# Fitting a nanobody to a strand-and-loop surface

How can a binder satisfy exposed backbone groups, cover nonpolar side chains and still accommodate their polar neighbours? That is the problem posed by this site of strands and loops on the gamma-butyrobetaine hydroxylase-like N-terminal domain-containing protein.

Target sequence: MSDAPANIRALQSEQILELTWENQAAVRIPYKHLRGECPCASCRNEWTGELILDPSTIRPDLKLEGMEPIGNYAIRLGWNDGHSSGLYTWETLERLALPFRG

Starting nanobody: QVQLQESGGGLVQPGGSLRLSCAASGFTVYDSHMSWVRQAPGEGREWVSSIEPRRGTLYYADSVKGRFTIARDNVKNTLYLLMDSLKSDDTAVYYCARLELLNPYEMRMYWGQGTQVTVSS

Predicted structure:
Amino acid sequence: MSDAPANIRALQSEQILELTWENQAAVRIPYKHLRGECPCASCRNEWTGELILDPSTIRPDLKLEGMEPIGNYAIRLGWNDGHSSGLYTWETLERLALPFRG
Amino acid sequence: QVQLQESGGGLVQPGGSLRLSCAASGFTVYDSHMSWVRQAPGEGREWVSSIEPRRGTLYYADSVKGRFTIARDNVKNTLYLLMDSLKSDDTAVYYCARLELLNPYEMRMYWGQGTQVTVSS
Repeated sequence: MSDAPANIRALQSEQILELTWENQAAVRIPYKHLRGECPCASCRNEWTGELILDPSTIRPDLKLEGMEPIGNYAIRLGWNDGHSSGLYTWETLERLALPFRG
Repeated sequence: QVQLQESGGGLVQPGGSLRLSCAASGFTVYDSHMSWVRQAPGEGREWVSSIEPRRGTLYYADSVKGRFTIARDNVKNTLYLLMDSLKSDDTAVYYCARLELLNPYEMRMYWGQGTQVTVSS
């Protein structure tokens, strides 16, 4: 049900993923928030939504190593802690962006 | 200049068929992440189908699986959506979309003006 952003830009020195949906101001999501909300089965129970990941283990020098489009409905985010199994649908990104909208 | 122009929409009865076209210029469809999205009145845009660059792996939303077919014609640089067994729920403006990877840290989405599909008796 959710649109793809018109633009996605990783701001590595600021540890921020910037997303811009059409006709809306850009929103900036911290890497720590994205990593902490990773939807994969290692980080979150897919049936209950319960967080498995311990947020205190997220390294403070987190970097995004890559973004890979998956079928134009999601992106895979790869992190410098070796974790790359998170598929973030456009719906998930829009939901995660809500707390950071001005 | 990247351009996407959709065509082929119209009024059709339930159970009918329609073929949408998306003529592309300024880039090569074969080398691009291409998709169809739709927007029903009063709703947000909904992803419908995608085709990956080169290998052409196909993806479909559950709501259209088995009824819609995405295809491309690399000679004409055109993306198609073949729609069969149309239902009233398929009524929407259909957009052709391209996802461009500008570099490892930046992605940009392009889409056209859309073409209206109306399914009614």

All structures here are predicted, and every binding outcome is computed from them, not measured. Each variant is compared with the working design, the best so far. Residues belong to the nanobody unless marked as the target's.

1. Would ordering Tyr105Phe/Arg108Leu give you a better binder? No, a worse one is predicted. In the CDR3 loop, Tyr105 lies against target Ala10 and Gln12, while Arg108 hydrogen-bonds to target Asn7. Both replacements remove polar groups, which may matter, but the variant has no reliable modelled placement to confirm it.

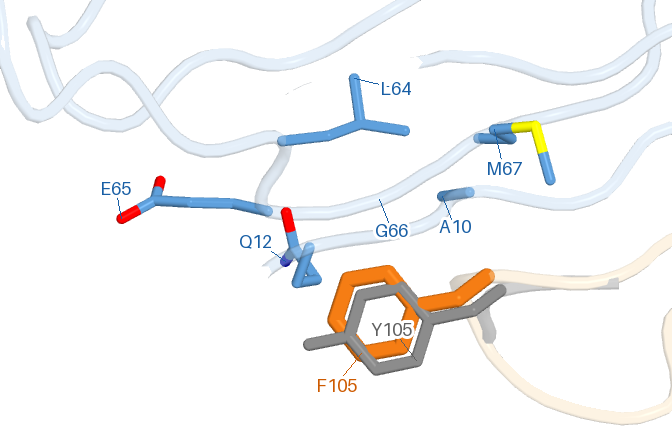
Tyr105Phe, with the old side chain gray, the new one orange, and target residues including Ala10, Gln12 and Leu64 blue. These views use one predicted model apiece and draw its polar contacts as dashes; the text goes by what most predictions agree on, which may be fewer bonds.

2. Assume His33Leu/Ser35Ile is introduced. Is binding predicted to drop? Yes, sharply. In CDR1, His33 rests on target Pro69 and Ser35 hydrogen-bonds to target Asn72. No dependable complex emerges, perhaps because isoleucine puts branched bulk where a small hydroxyl meets an amide.

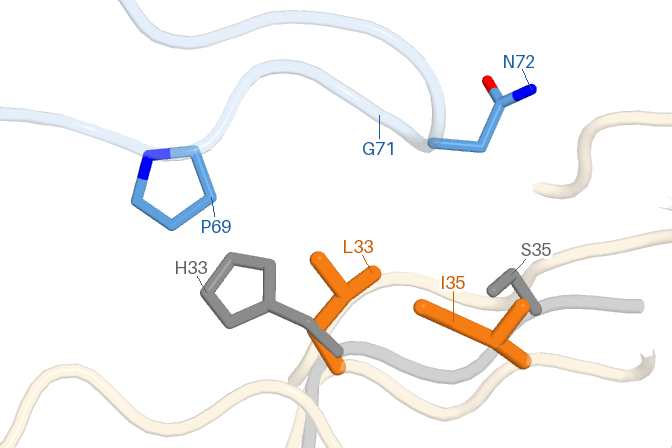
His33Leu/Ser35Ile with target Pro69, Gly71 and Asn72.

3. Does Glu52Gln/Met107Asp bring stronger binding than the working design's? No, predicted binding weakens greatly. Glu52 in CDR2 only grazes target Gly71, whereas Met107 nestles among target Ile8, Met67, Pro69 and Ile75. The variant cannot be placed confidently, and burying a carboxylate in that nonpolar patch is the likelier cause.

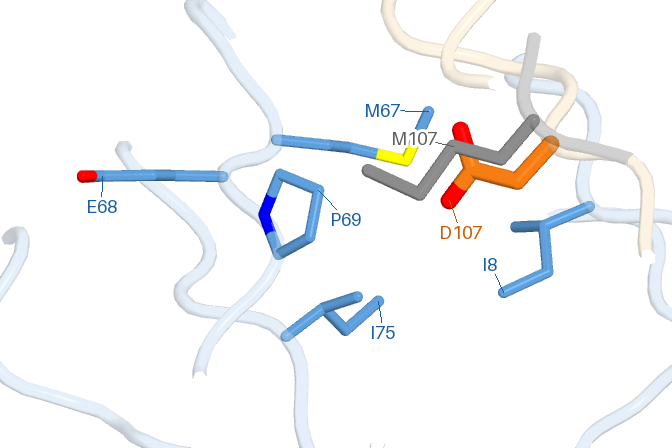
Met107Asp, laid onto the earlier design's pose, with target Ile8, Met67, Pro69 and Ile75.

4. Would Tyr105Ser/Met107Leu count as affinity maturation? No, it erodes predicted affinity. Serine probably leaves target Ala10 and Gln12 less covered, while leucine changes the shape presented to the patch around target Ile8. With the new arrangement uncertain, neither can be singled out.

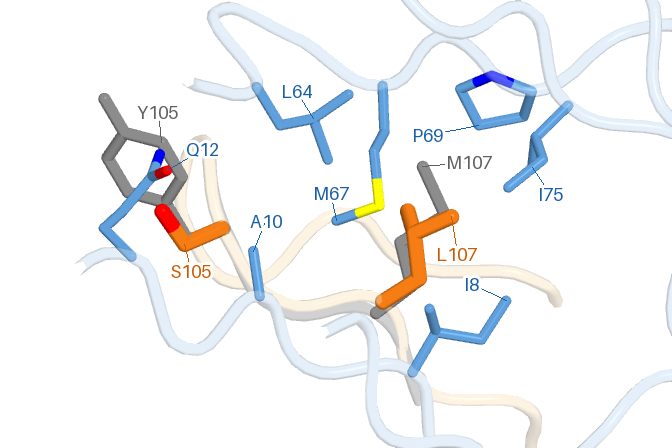
Tyr105Ser/Met107Leu with target Ile8, Ala10, Gln12 and Pro69.

5. Up, down or flat: predicted binding after Met34Thr/Ser50Arg? Down. Ser50 in CDR2 hydrogen-bonds to the backbone of target Gly71, where arginine may be too long. Met34 has no stable target contact, so its replacement might act through the fold. The modelled complex is too uncertain to say.

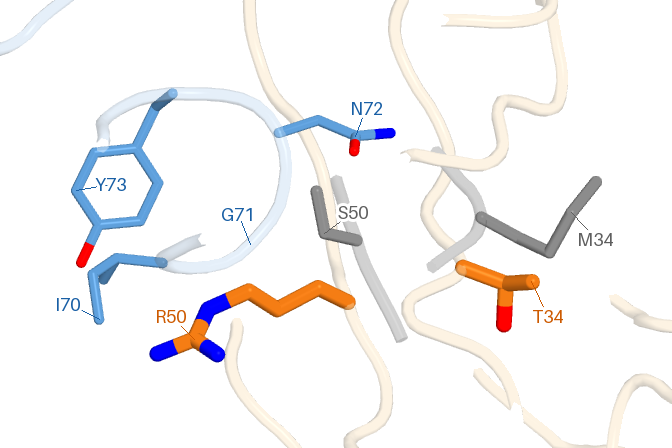
Met34Thr/Ser50Arg with target Ile70, Gly71, Asn72 and Tyr73.

6. Would Ser35Met/Glu106His give you a better binder than you have now? No, an equivalent one is predicted. Met35 gives up serine's hydrogen bond to target Asn72, while His106 stays against target Arg9 and adds a bond to target Asn7. Loss and gain may cancel.

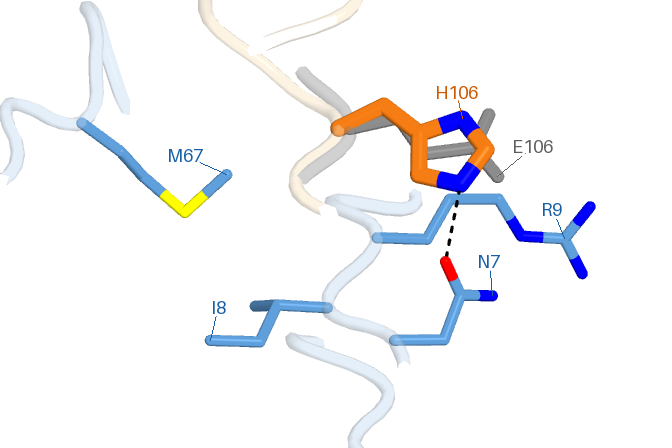
Glu106His with target Asn7, Ile8 and Arg9.

7. Suppose you make His33Tyr/Met109Gln. Is binding predicted to fall? No, it stays level. Tyrosine covers target Pro69 as histidine does, and Gln109 keeps the backbone hydrogen bond and packing with target Ala6. These preserved contacts may explain the tie, and the starting nanobody remains the working design.

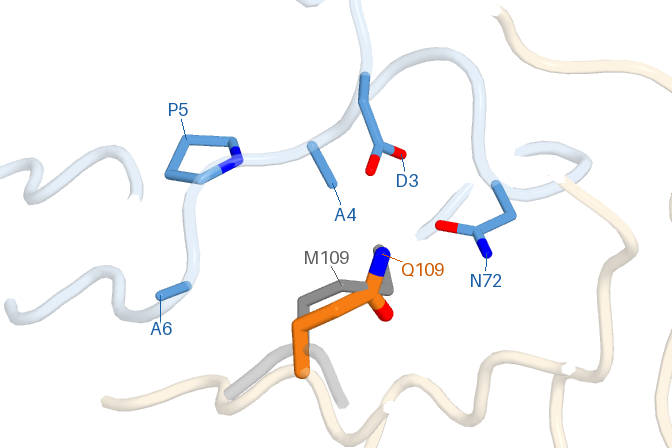
Met109Gln with target Asp3, Ala4, Ala6 and Asn72.

8. Does Ser35Thr/Arg108Ile strengthen binding? No, modelled binding is far weaker. The original side chains hydrogen-bond to target Asn72 and Asn7, respectively, and the variant finds no convincing fit. Since Met35 is tolerated without its bond, branching at 35 or the loss of Arg108 is a more plausible cause.

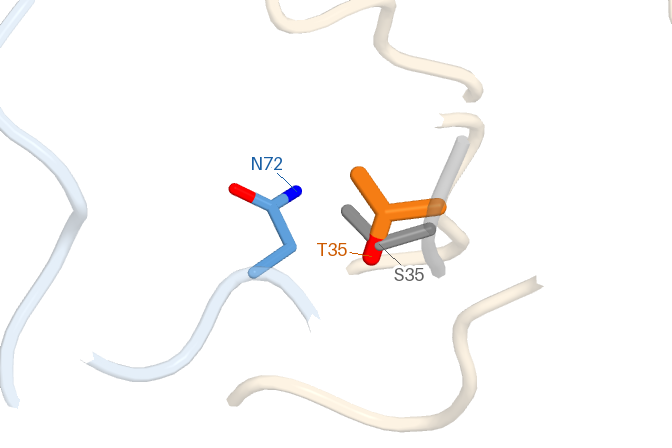
Ser35Thr with target Asn72.

9. Would His33Tyr/Tyr105Leu mature affinity? Yes, predicted affinity improves. Tyr33 maintains the contact with target Pro69. Leu105 keeps the backbone bond to target Ala10 and the packing there and at target Gln12, and also reaches target Leu64. That aliphatic pairing may supply the gain, though it is not tested alone. Both replacements enter the working design.

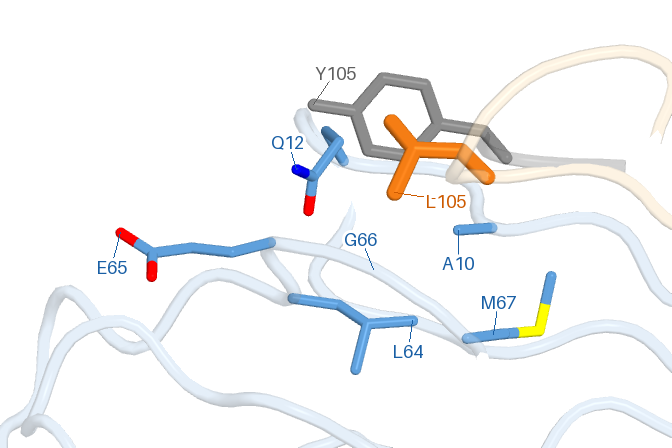
Tyr105Leu with target Ala10, Gln12 and Leu64.

10. Is predicted binding up, down or flat after Tyr33Asp/Glu106Asp? Far down. Aspartate at 33 offers target Pro69 a charge in place of a ring, and at 106 it shortens the side chain lying along target Arg9. Either could hurt, and no trustworthy structure separates them.

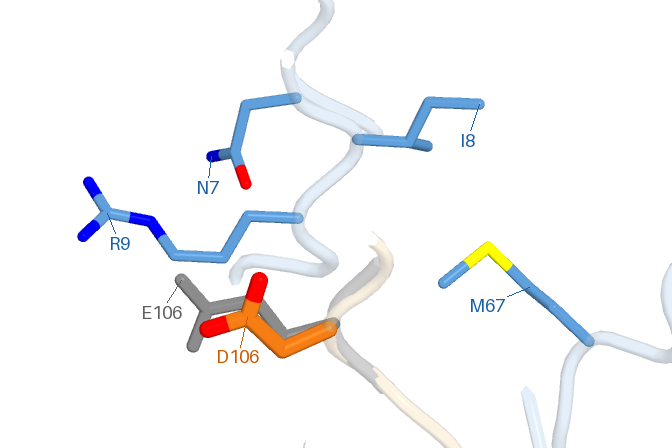
Glu106Asp with target Asn7, Ile8 and Arg9.

11. Would ordering Leu105Tyr/Met109Phe get you a better binder? No, expect a worse one. Tyr105 gains a hydrogen bond to target Gln12 but loses target Leu64, and Pro104 loses its backbone bond to target Met67. Phe109 trades target Asn72 for target Ala4, Pro5 and Trp90, apparently without making up the difference.

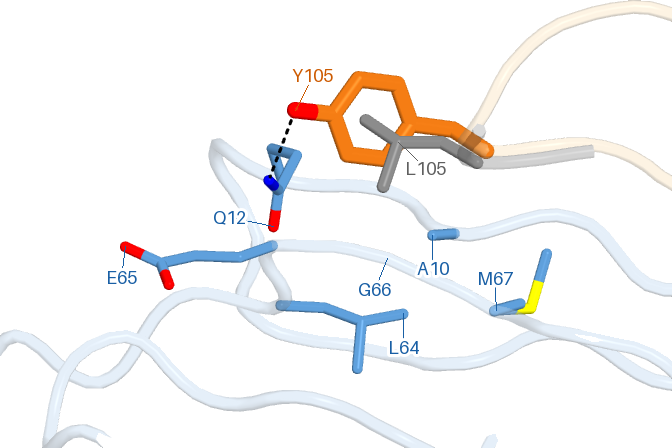
Leu105Tyr with target Ala10, Gln12, Leu64 and Met67.

12. Assume Met107Leu/Met109Gln is introduced. Is binding predicted to drop? No, it is predicted to rise. Leu107 keeps the backbone bond to target Ile8 while its packing shifts to target Pro69. Gln109 adds hydrogen bonds to target Asp3 and the backbone of target Ala4. Each replacement appears earlier in a variant that brings no gain, so context probably matters. Both are carried forward.

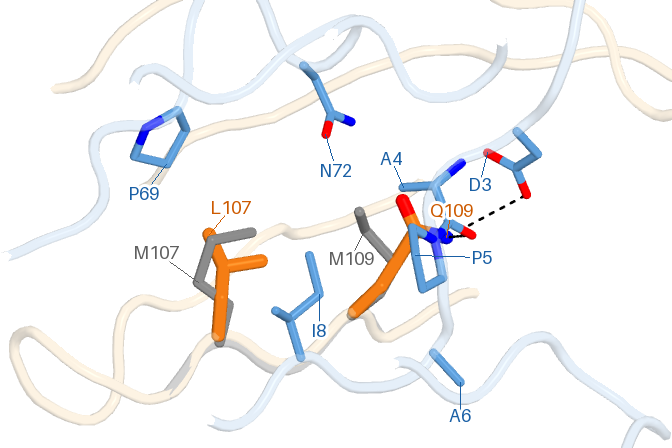
Met107Leu/Met109Gln with target Asp3, Ala4, Ile8 and Pro69.

13. Does Ala97Asn/Leu99Gln bind more strongly than the working design? Yes, predicted binding is much stronger. Where Ala97 makes no lasting contact, Asn97 hydrogen-bonds to target Asn72. Gln99 leaves target Asn72 and Trp90, stays on target Pro69 and bonds to the backbone of target Gly71, as Tyr33 now does. Amides both donate and accept hydrogen bonds, which seems to suit this target loop, even though Ser35 and Ser50 lose their bonds to it and Arg45 loses its salt bridge to target Glu22. Both replacements are kept.

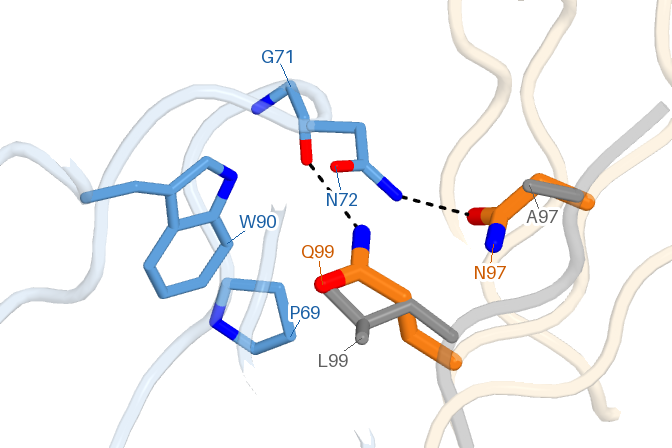
Ala97Asn/Leu99Gln with target Pro69, Gly71, Asn72 and Trp90.

14. Is Tyr33Trp/Asn97Tyr an affinity-maturing change? No, computed affinity erodes severely. Trp33 loses tyrosine's hold on target Pro69 and Gly71, and Tyr97 touches target Ala4 and Asn72 without asparagine's hydrogen bond. The larger side chains probably disrupt a closely fitted polar network.

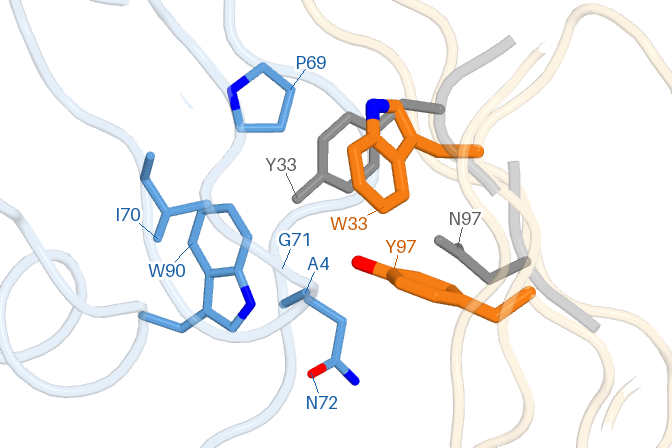
Tyr33Trp/Asn97Tyr with target Ala4, Pro69, Gly71 and Asn72.

15. Up, down or flat: modelled binding after Tyr33Asp/Leu101Ile? Steeply down. Ile101 meets target Pro69 more fully than leucine does, but Asp33 only brushes target Pro69 and Gly71, and the backbone bond from Pro104 to target Met67 disappears. Both Asp33 variants fare badly, suggesting that a short acid cannot replace the ring.

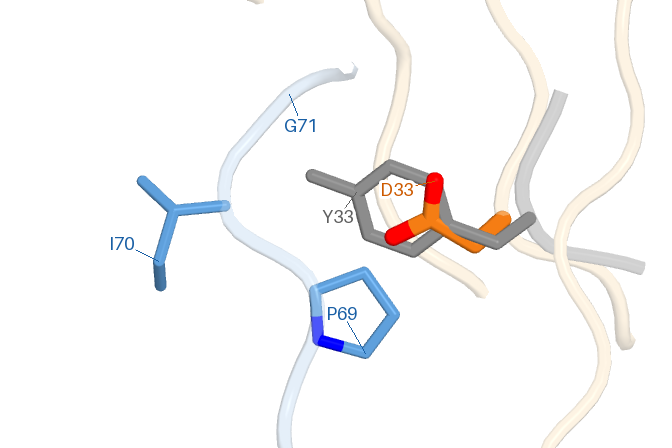
Tyr33Asp with target Pro69, Ile70 and Gly71.

16. Would Gln99Leu/Leu105Tyr be a better binder to order? No, it is predicted to be far worse. These reversions remove the amide that bonds to target Gly71 and the leucine that reaches target Leu64. Both losses may contribute, although the new contacts cannot be read reliably.

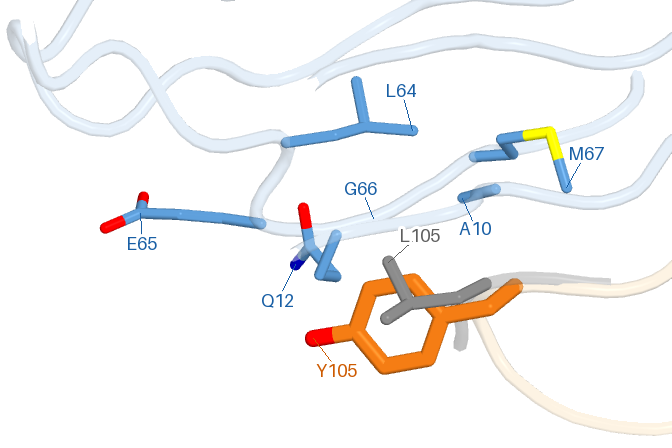
Leu105Tyr with target Ala10, Gln12 and Leu64.

17. Suppose you introduce Pro104Leu/Leu107Ser. Is binding predicted to fall? Yes, a long way. Pro104 makes a backbone bond to target Met67, and Leu107 covers target Ile8 and Pro69. The variant's placement is unresolved, but losing proline may loosen CDR3, and serine offers little nonpolar surface.

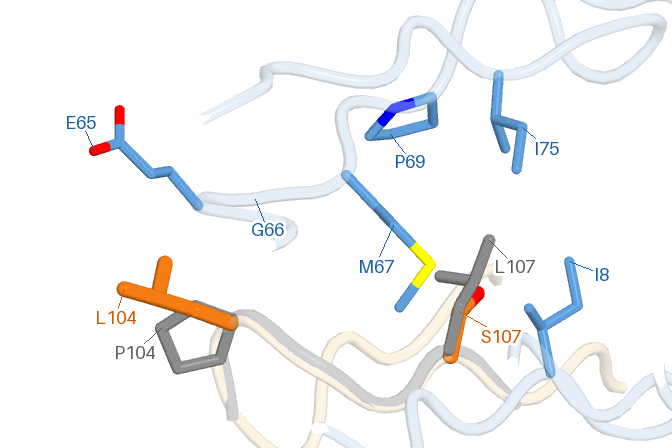
Pro104Leu/Leu107Ser with target Ile8, Met67 and Pro69.

18. Does Tyr33Arg/Glu106Thr produce stronger binding? No, predicted binding weakens greatly. Arg33 still lies on target Pro69 and Thr106 on target Arg9, but their predecessors' hydrogen bonds to target Gly71 and Asn7 are gone. Gln109 also loses packing against target Ala4 and Ala6, so the cost may be spread across the interface.

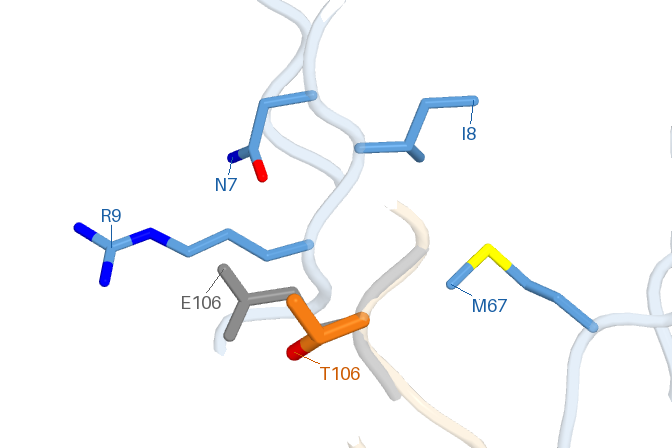
Glu106Thr with target Asn7, Ile8 and Arg9.

The best design overall is variant 13, which carries His33Tyr/Ala97Asn/Leu99Gln/Tyr105Leu/Met107Leu/Met109Gln. Its interface is modelled with confidence, and it is predicted to bind far better than the starting nanobody.

Final sequence: QVQLQESGGGLVQPGGSLRLSCAASGFTVYDSYMSWVRQAPGEGREWVSSIEPRRGTLYYADSVKGRFTIARDNVKNTLYLLMDSLKSDDTAVYYCNRQELLNPLELRQYWGQGTQVTVSS

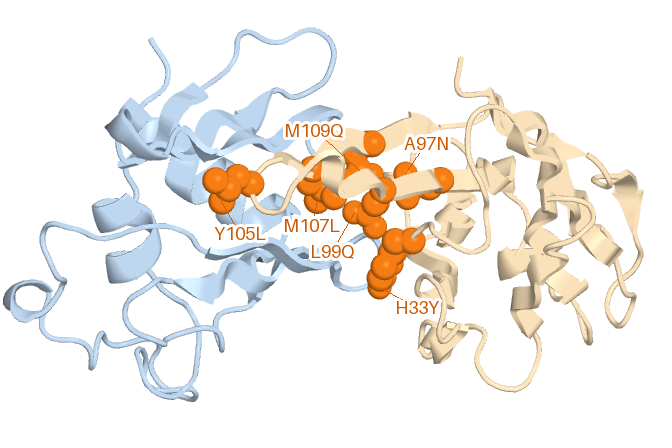
The final complex, with the target pale blue, the nanobody pale orange and the side chains that differ from the start as orange spheres.

What does this target want from a binder? The predictions favor a CDR3 whose backbone pairs with the target's, joining positions 105, 107 and 109 to target Ala10, Ile8 and Ala6, and Pro104 to target Met67. Along that stretch they favor leucine at 105, a nonpolar side chain at 107, glutamine at 109, and hydrogen-bonding partners for target Asn7 at 106 and 108. Around target Pro69, Gly71 and Asn72, they favor tyrosine at 33 and amides at 97 and 99, supported by framework Val37 and Trp47.

Because the replacements come in pairs, each individual preference is an inference. With that caution, the predictions argue against charge or tryptophan at 33, serine or aspartate at 107, threonine or isoleucine at 35, bulky residues at 50 or 97, and aliphatic replacements for Pro104 or Arg108.